The target is the ribonuclease P protein component from Chromatiales.

Target sequence: MPSLAFTRAQRLLKPEQFTRVFRTGRRRGDACFTVIATSGPGPSARLGLAVSKKVSKSAVQRNRIKRLVRESFRKHGADYGKLDIVVMARPGAAGCDNAALTNSIDTLLERTARLCDASRSS

Starting nanobody, numbered sequentially along the chain: EVQLVESGGGLVQAGGSLRLSCVASGISFDGEPNAWYRQPPGNERDWVATILDERQFYADSVKGRFTVSRDNAKNTLYLQMNSLEPEDTATYYCWDILNGIWGQGTLVTVSS

Predicted structure:
Amino acid sequence: MPSLAFTRAQRLLKPEQFTRVFRTGRRRGDACFTVIATSGPGPSARLGLAVSKKVSKSAVQRNRIKRLVRESFRKHGADYGKLDIVVMARPGAAGCDNAALTNSIDTLLERTARLCDASRSS
Amino acid sequence: EVQLVESGGGLVQAGGSLRLSCVASGISFDGEPNAWYRQPPGNERDWVATILDERQFYADSVKGRFTVSRDNAKNTLYLQMNSLEPEDTATYYCWDILNGIWGQGTLVTVSS
């Protein structure tokens, strides 16, 4: 299996990067996650994450959710183009098993990327 | 039913301060990302500030003058606005990011 690392270049780290997403981004959500995304300036997609303690008090559970989102991004991020993406877990995410979370985030990121492409093309 | 109700707007002279409130019902703000937007007269709705977990993000035009905060016990989002300028005149809206719900808005008018 080829290595699909989640590198520092693929992360939203600086406040200005988050600011751009919040200023110009398009929102999409389901029971498990809410995503805001906008076109980014870099060569590839970048990901920022938020999984608060209100989603789960268990650090193990919060890390499980984060890992599944990063996994989806690693596997499919090249298909998203140059998006800057903020993923926020909803309280419902803690009650979902790994398969449900994976299906949710895969579907949501794909839909969000299509919305951003359609808006730009029009 | 989720509802967001803004209050605290009004007429204020330049250099003054106002504190806006947004009270949520039907949802809990605790631990959720929320934002303030504003729509100046005759213009598009502009992003002002976002609270995400314990991080706050601000538009460049308000940074250092505005502070977003939340009181989870009162289920209320706040926007403290200091050193107000006429360019801050707008209808201010709160936005619950996770549910995509907007409030009705509260008008802020800053006079010279």
């Amino acid at each position: 299996m080829p290595s699909l690392a989640f590198t520092r270049a693929q992360r939203l780290l600086k406040p200005e990067q988050f600011t751009r997403v919040f200023r110009t981004g398009r929102r999409r959500g389901d029971a498990c996650f809410t995503v805001i995304a906008t076109s980014g300036p870099g060569p590839s997609a970048r990901l920022g994450l938020a999984v608060s303690k209100k989603v789960s008090k268990s650090a193990v559970q919060r890390n499980r959710i984060k890992r599944l989102v990063r996994e989806s991004f690693r596997k499919h991020g090249a298909d998203y183009g140059k998006l800057d993406i903020v993923v926020m877990a909803r309280p419902g995410a803690a009650g979902c098993d790994n398969a449900a979370l994976t299906n949710s985030i895969d579907t949501l990121l794909e839909r969000t990327a299509r919305l951003c492409d359609a808006s730009r093309s029009s | 039913e989720v509802q967001l109700v803004e209050s605290g707007g009004g007429l204020v002279q330049a250099g003054g301060s106002l504190r806006l409130s947004c009270v949520a019902s039907g949802i809990s703000f605790d631990g959720e990302p929320n934002a303030w937007y504003r729509q100046p007269p005759g213009n598009e709705r502009d992003w002002v500030a976002t609270i995400l977990d314990e991080r706050q993000f601000y538009a460049d035009s308000v940074k250092g003058r505005f502070t977003v905060s939340r009181d989870n016990a009162k289920n209320t989002l706040y926007l403290q606005m200091n050193s107000l300028e006429p360019e801050d005149t707008a209808t201010y809206y709160c936005w619950d990011i996770l549910n995509g719900i907007w409030g009705q808005g509260t008008l802020v008018t800053v006079s010279s």

Every structure and effect described here is a computed prediction, with no laboratory measurement behind it.

The first mutant changes binder Arg55 to Lys and Gly100 to Arg. Arg55 grazes target Phe18, Leu49 and Ala50, and Gly100 grazes target Arg27. The predicted interaction suffers greatly, and the starting sequence remains the working design. The mutant cannot be placed reliably, but a positive charge beside target Arg27 may be repelled.

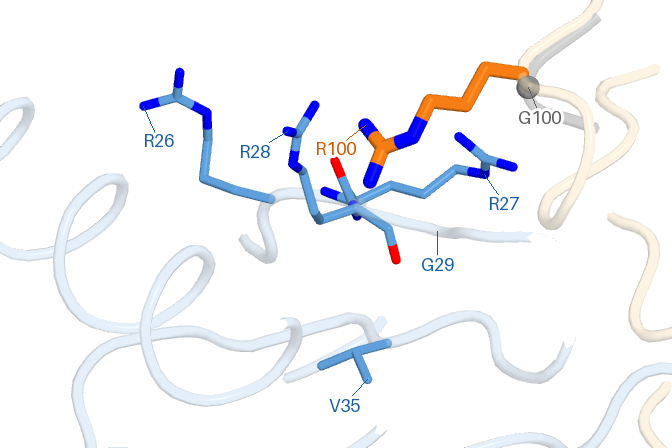
Gly100 to Arg, overlaid on the earlier pose, with the old side chain gray, the new one orange, and target Arg26, Arg27, Arg28, Gly29 and Val35 blue. Here and below, any dashes link polar atoms that lie close in one sampled model; the text goes by what most predictions agree on, which may be fewer bonds.

The next mutant changes Gly31 to Pro and Leu98 to Lys. The Gly31 backbone hydrogen-bonds to target Ser52, while Leu98 lies against target Thr34 and Arg90 and bonds through its backbone to both and to Arg27. With these changes, the modelled hold loosens sharply. No dependable pose emerges; proline may distort the loop, and lysine may be unwelcome between two target arginines.

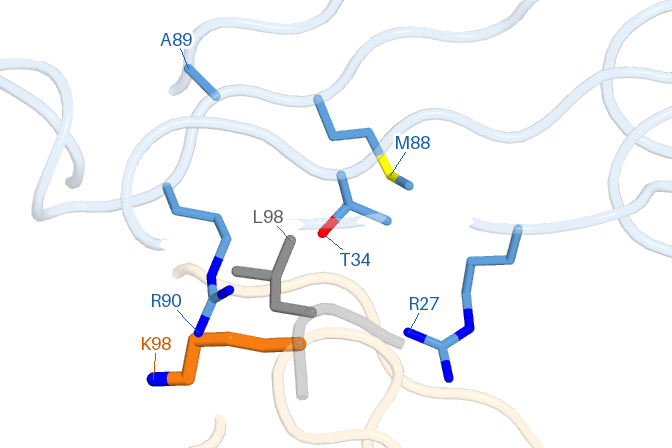
Leu98 to Lys, among target Arg27, Thr34, Met88, Ala89 and Arg90.

Phe57 rests on target Pro15, Phe18 and Phe22, and Leu98 on target Thr34 and Arg90. Consider Phe57 to Leu with Leu98 to Glu, a pair predicted to worsen binding greatly. The new contacts are uncertain, though leucine may cover the hydrophobic face of the target helix less well than a ring.

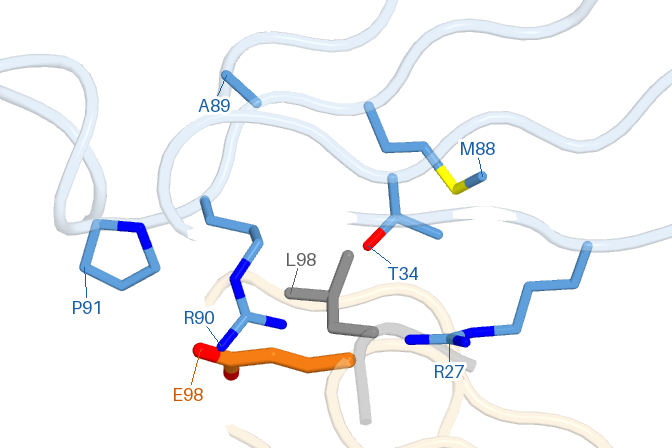
Leu98 to Glu, overlaid on the earlier pose near target Arg27, Thr34 and Arg90.

Leu98 to His and Gly100 to Asp alter the stretch of CDR3 that meets target Arg27, Thr34 and Arg90. They are expected to raise affinity greatly, and both enter the working design. His98 keeps backbone bonds to target Arg27 and Arg90, lies against Met88 and Arg90, and hydrogen-bonds to Thr34 and the Ala89 backbone. Asp100 settles against target Arg27. A ring that both packs and bonds, with an acid nearby, plausibly suits this basic patch.

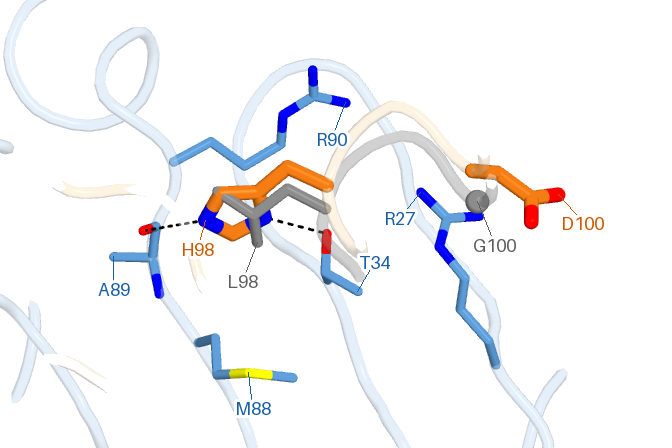
Leu98 to His and Gly100 to Asp, with target Arg27, Thr34, Met88, Ala89 and Arg90.

In CDR1, Phe29 to Asp replaces a residue with no lasting contact, and Pro33 to Tyr one that touches target Met88. Modelled in complex, this mutant is seemingly a stronger binder, and it becomes the working design. Tyr33 spans target Ala50 and Met88, while Asp29 skims target Lys54 and Pro91. Elsewhere, binder Asp30 reaches target Pro91 and binder Arg55 bonds to the target Leu49 backbone. The larger ring may fill space that proline leaves open.

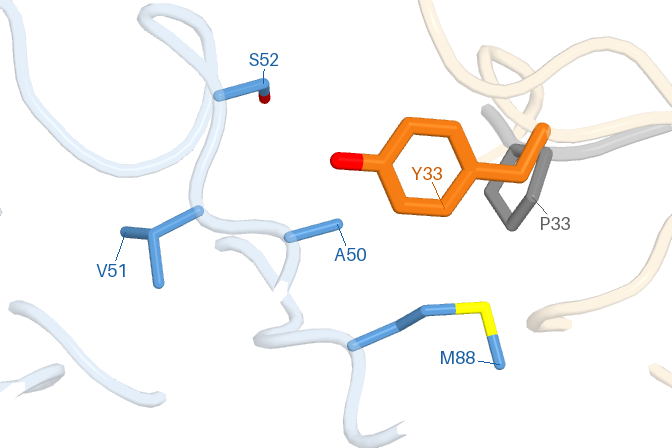
Pro33 to Tyr, beside target Ala50, Val51, Ser52 and Met88.

Tyr33 to Leu and Phe57 to His replace the rings lying on target Ala50 and Met88 and on target Pro15, Phe18 and Phe22, respectively. Carrying both, the binder is predicted to be far weaker than the working design. His57 keeps those neighbours and bonds to the target Pro15 backbone, but Leu33 makes no stable contact, perhaps because it lacks tyrosine's reach.

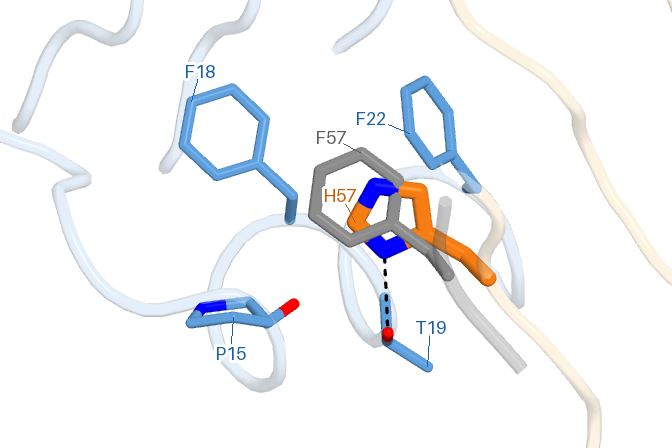
Phe57 to His, against target Pro15, Phe18, Thr19 and Phe22.

Arg55 to Tyr is paired with Ile97 to Leu. Arg55 bonds to the target Leu49 backbone, while Ile97 touches target Met88 and bonds through its backbone to Arg27. The computed interaction suffers badly. Without a trustworthy pose, loss of the arginine's hydrogen bond is only a possible cause.

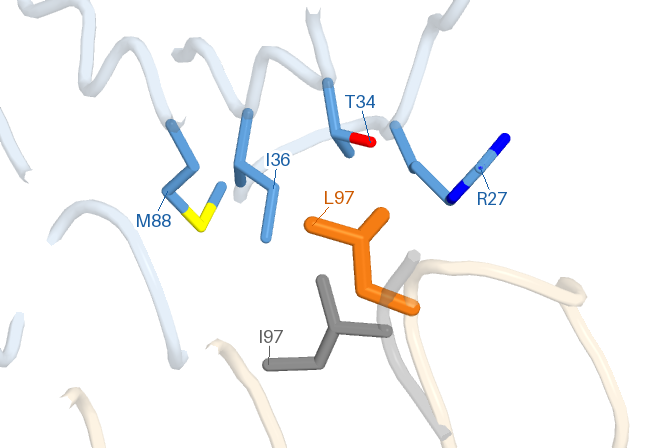
Ile97 to Leu, overlaid on the earlier pose near target Arg27, Thr34, Ile36 and Met88.

Tyr58 to Phe removes a hydroxyl from a residue brushing target Thr19, and Asp100 to Ser removes a charge lying against target Arg27. With these changes, the predicted hold loosens. Both new residues keep the old contacts, which therefore do not explain the result, although weaker attraction to the arginine might.

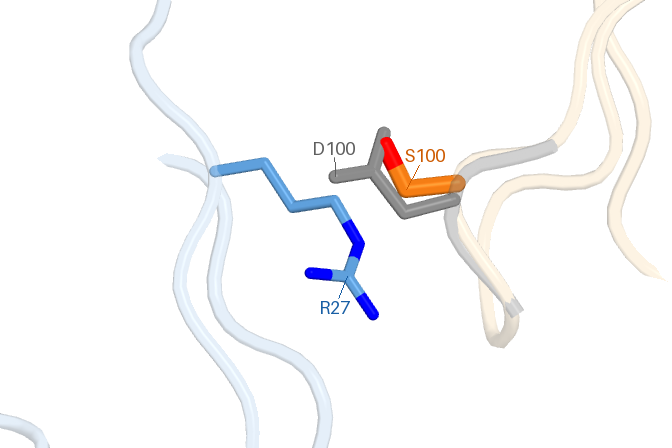
Asp100 to Ser, next to target Arg27.

His98 bonds to target Arg27, Thr34, Ala89 and Arg90, and Asn99 also bonds to that Arg90. Consider His98 to Trp with Asn99 to Glu, which makes modelled binding much worse. No clear binding geometry results; tryptophan may be too bulky to reproduce histidine's hydrogen bonds.

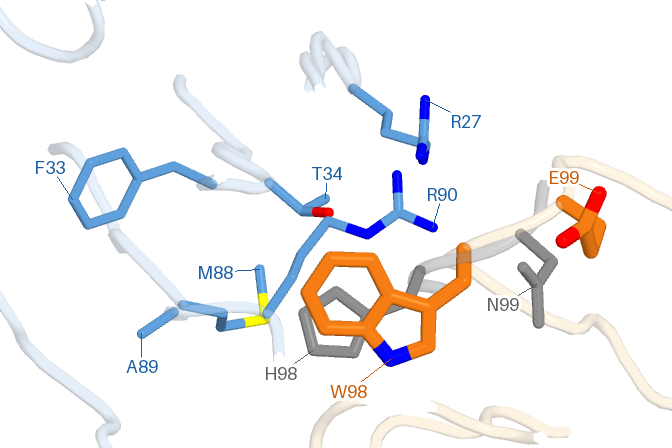
His98 to Trp and Asn99 to Glu, overlaid on the earlier pose near target Arg27, Thr34, Met88 and Arg90.

Asp29 to Tyr and Asn99 to Met replace an acid skimming target Lys54 and Pro91 and an amide bonded to target Arg90. They are expected to lower affinity greatly. Neither new residue engages the target steadily, and binder Trp47 and Thr50 leave target Phe22, suggesting that the binder shifts when these polar groups go.

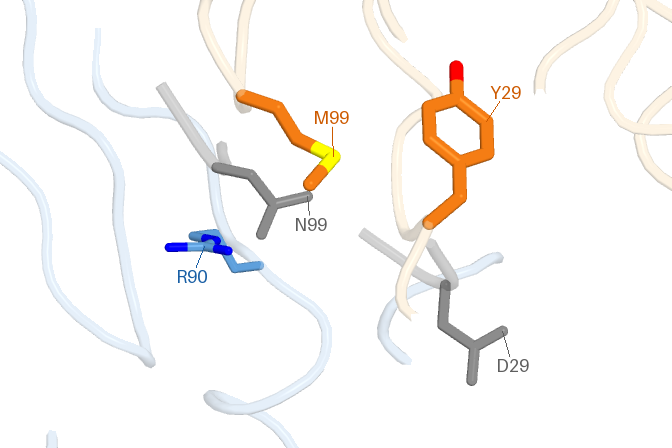
Asn99 to Met and Asp29 to Tyr, with target Arg90.

Another mutant combines Asp29 to Glu, Asp30 to Met and Asp100 to Leu. Asp29 lies near target Lys54 and Pro91, Asp30 touches Pro91 and forms a salt bridge with target Arg90, and Asp100 meets target Arg27. In the model it appears a much weaker binder. Its placement is unresolved, but removing acids beside two target arginines is a likely cost.

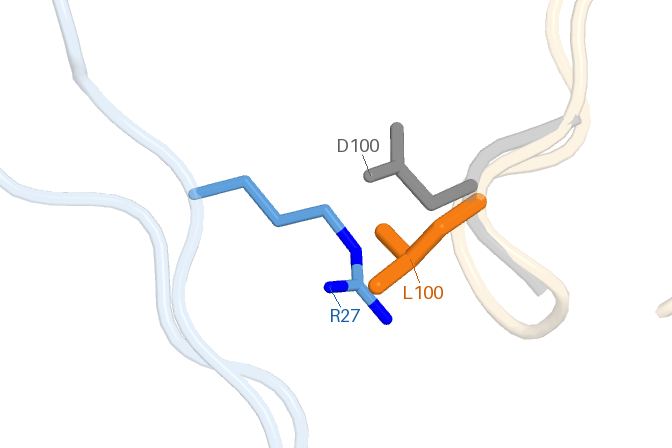
Asp100 to Leu, overlaid on the earlier pose beside target Arg27.

Asp30 to His, Tyr33 to Ile and Phe57 to Asn replace, in turn, the partners of target Arg90, of Ala50 and Met88, and of the helix around Phe18. Carrying all three, the binder is computed to be far weaker than the working design. His30 offers target Arg90 only a backbone bond, Ile33 disengages, and Asn57 retains only target Pro15. Lost charge pairing and lost aromatic surface may both contribute.

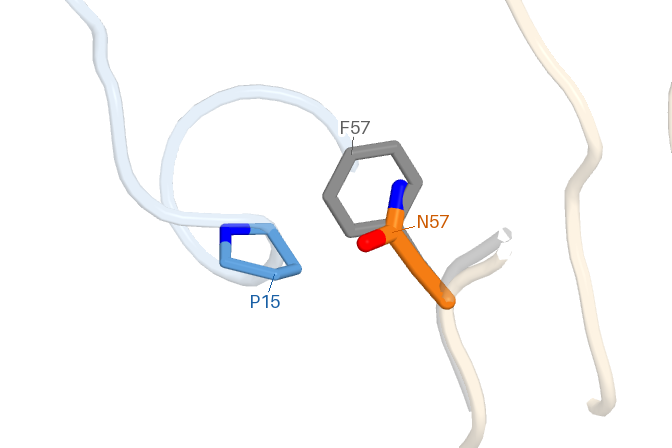
Phe57 to Asn near target Pro15, with the old binder overlaid on the new pose.

In CDR2, Leu52 to Met and Phe57 to Asp alter two residues that share target Phe22, with Phe57 also covering Pro15 and Phe18. The predicted interaction suffers heavily. Met52 lies on target Phe18, and Asp57 hardly reaches target Pro15. A carboxylate is probably a poor match for this nonpolar surface.

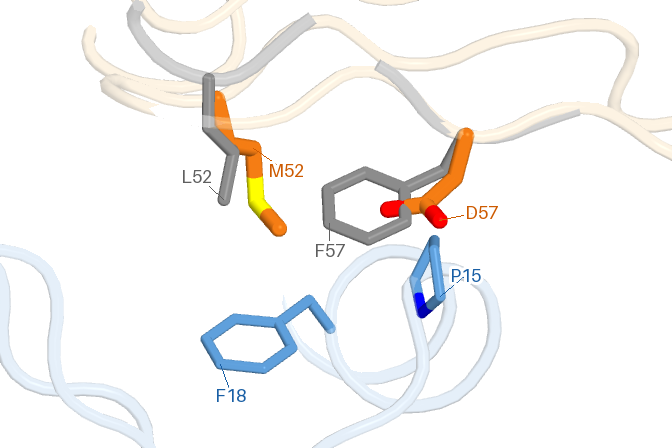
Phe57 to Asp and Leu52 to Met near target Pro15 and Phe18, with the old binder overlaid on the new pose.

Gly31 to Asn, Glu32 to Tyr and Asn34 to Asp come together in CDR1. Of the old residues only Glu32 has steady contacts, bonding to target Ser52 and touching Lys54. The modelled hold tightens, and all three changes join the working design. Tyr32 lies against target Ser52, Lys54 and Pro91 and bonds to the Ala89 backbone. Binder Tyr33 and Asp53 gain bonds to target Ser52, while binder Asn99 releases target Arg90. Tyr32 may fit snugly between these target segments, though Asn31 and Asp34, which make no lasting contact, could help by shaping the loop.

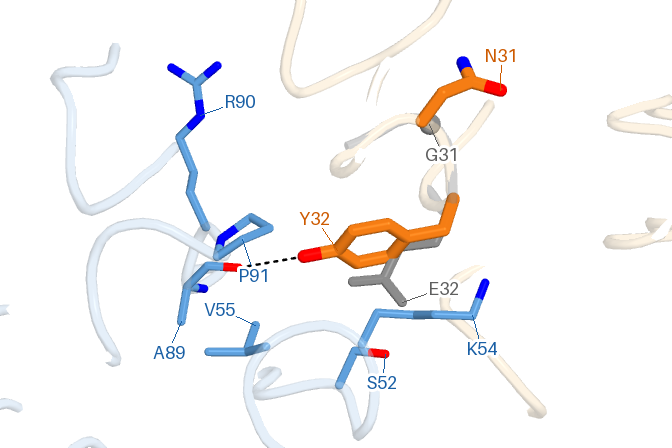
Glu32 to Tyr and Gly31 to Asn, with target Ser52, Lys54, Ala89 and Pro91.

Asp30 pairs with target Arg90 and touches Pro91, while Asp100 rests on target Arg27. Consider Asp30 to Leu with Asp100 to Glu, which greatly worsens predicted binding. Glu100 gains a salt bridge to target Arg27, but Leu30 disengages and Tyr32 loses its bond to target Ala89. The new bridge apparently cannot make up for the losses in CDR1.

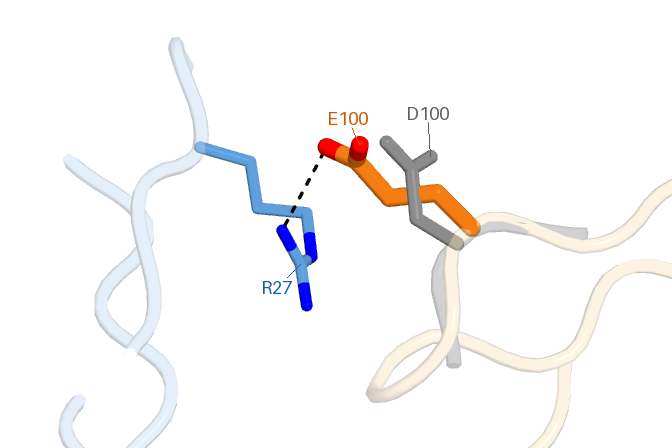
Asp100 to Glu, beside target Arg27.

Asp30 to Trp and Asp100 to Met put hydrophobic side chains in place of the acids facing target Arg90 and Arg27. Affinity is expected to fall steeply. Met100 still touches target Arg27, but Trp30 finds no steady partner and binder Ile97 loses its backbone bond to that arginine. Bulk seems no substitute for charge here.

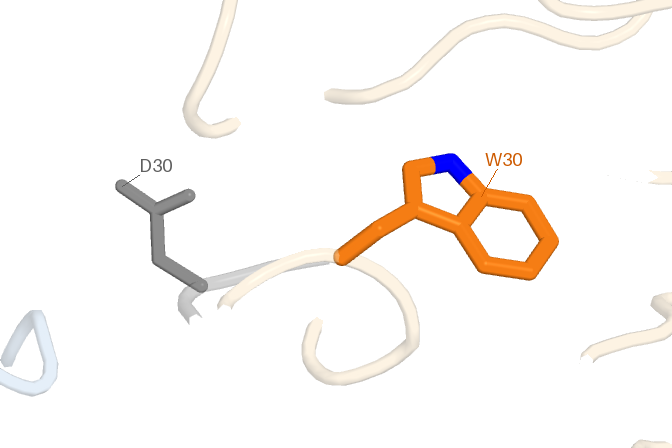
Asp30 to Trp, with the old binder overlaid on the new pose.

Asp29 to Trp and Phe57 to Trp enlarge one residue lying on target Pro91 and another on target Phe18 and Phe22. Modelled with the target, the mutant is seemingly a far weaker binder. Trp29 makes no stable contact, and Trp57 touches target Pro15 and Phe18 but not Phe22, which binder Trp47 also leaves. The larger ring may unseat the binder from the helix.

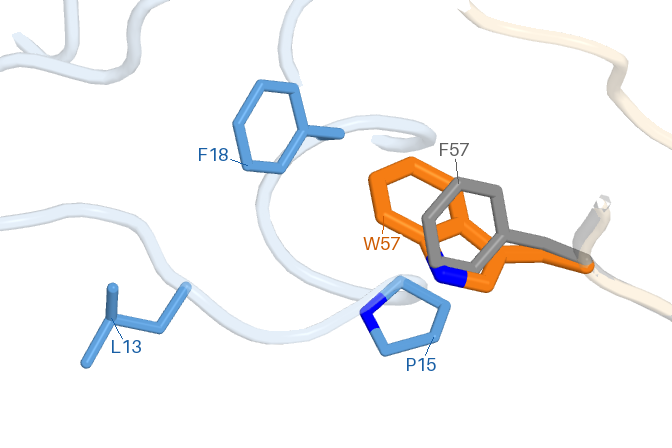
Phe57 to Trp near target Leu13, Pro15 and Phe18, with the old binder overlaid on the new pose.

Asp29 to Phe restores the starting residue at a position now touching target Pro91, and Tyr58 to Ser shortens one brushing target Thr19. Carrying both, the binder is predicted to be much weaker than the working design. Ser58 still brushes Thr19, but Phe29 has no steady partner and binder Asp30 loses its bridge to target Arg90. Asp29 may help position its neighbour.

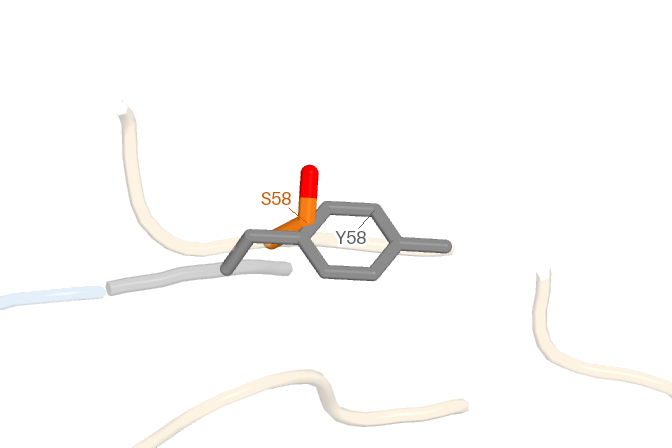
Tyr58 to Ser in the binder.

Asp30 to Ile accompanies Ile97 to Leu. Asp30 engages target Arg90 and Pro91, and Ile97 target Arg27 and Met88. The computed interaction suffers severely. Leu97 preserves the old contacts, whereas Ile30 merely skims target Pro91, so the missing salt bridge is a plausible cause, though the changes are not tested separately.

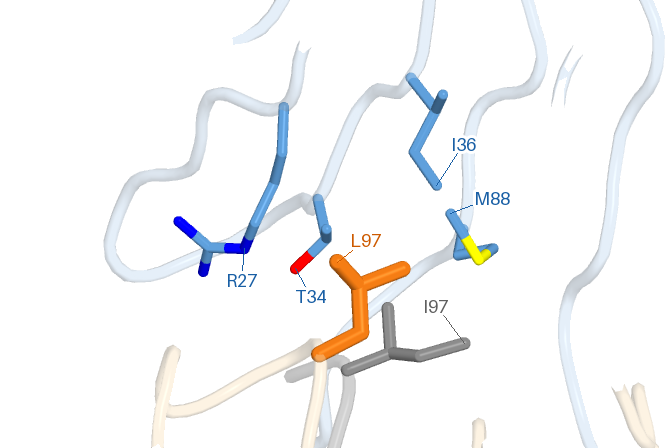
Ile97 to Leu, among target Arg27, Thr34, Ile36 and Met88.

The best design overall, predicted to bind far better than the start, carries Phe29 to Asp, Gly31 to Asn, Glu32 to Tyr, Pro33 to Tyr, Asn34 to Asp, Leu98 to His and Gly100 to Asp.

Its sequence is: EVQLVESGGGLVQAGGSLRLSCVASGISDDNYYDAWYRQPPGNERDWVATILDERQFYADSVKGRFTVSRDNAKNTLYLQMNSLEPEDTATYYCWDIHNDIWGQGTLVTVSS

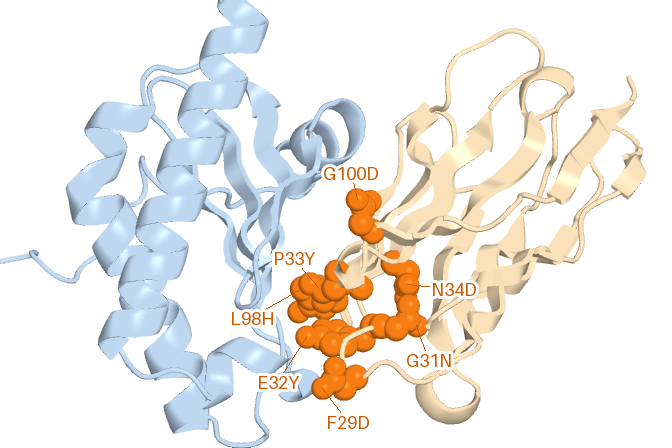
The whole final complex, with the target pale blue, the binder pale orange and side chains that differ from the start as orange spheres.

The predictions favor short acids facing this target's arginines: binder Asp30 at target Arg90, with Asp29 alongside, and binder Asp100 at target Arg27. They also favor rings that both pack and hydrogen-bond, namely binder Tyr32 and Tyr33 between the target's Ala50 to Lys54 and Met88 to Pro91 segments, and binder His98 at target Thr34 and Ala89. The target helix bearing Phe18 and Phe22 is best covered by binder Trp47, Thr50, Leu52 and Phe57, while binder Arg55, Trp95 and Ile97 hold the target's strands.

The predictions disfavor mutants that replace binder Asp29 or Asp30, put an aliphatic residue at 33, exchange Phe57 for a smaller, more polar or larger residue, or bring positive charge to 98 or 100. Because every mutant combines changes, these preferences are inferred from recurring patterns, and none is established for a single position alone.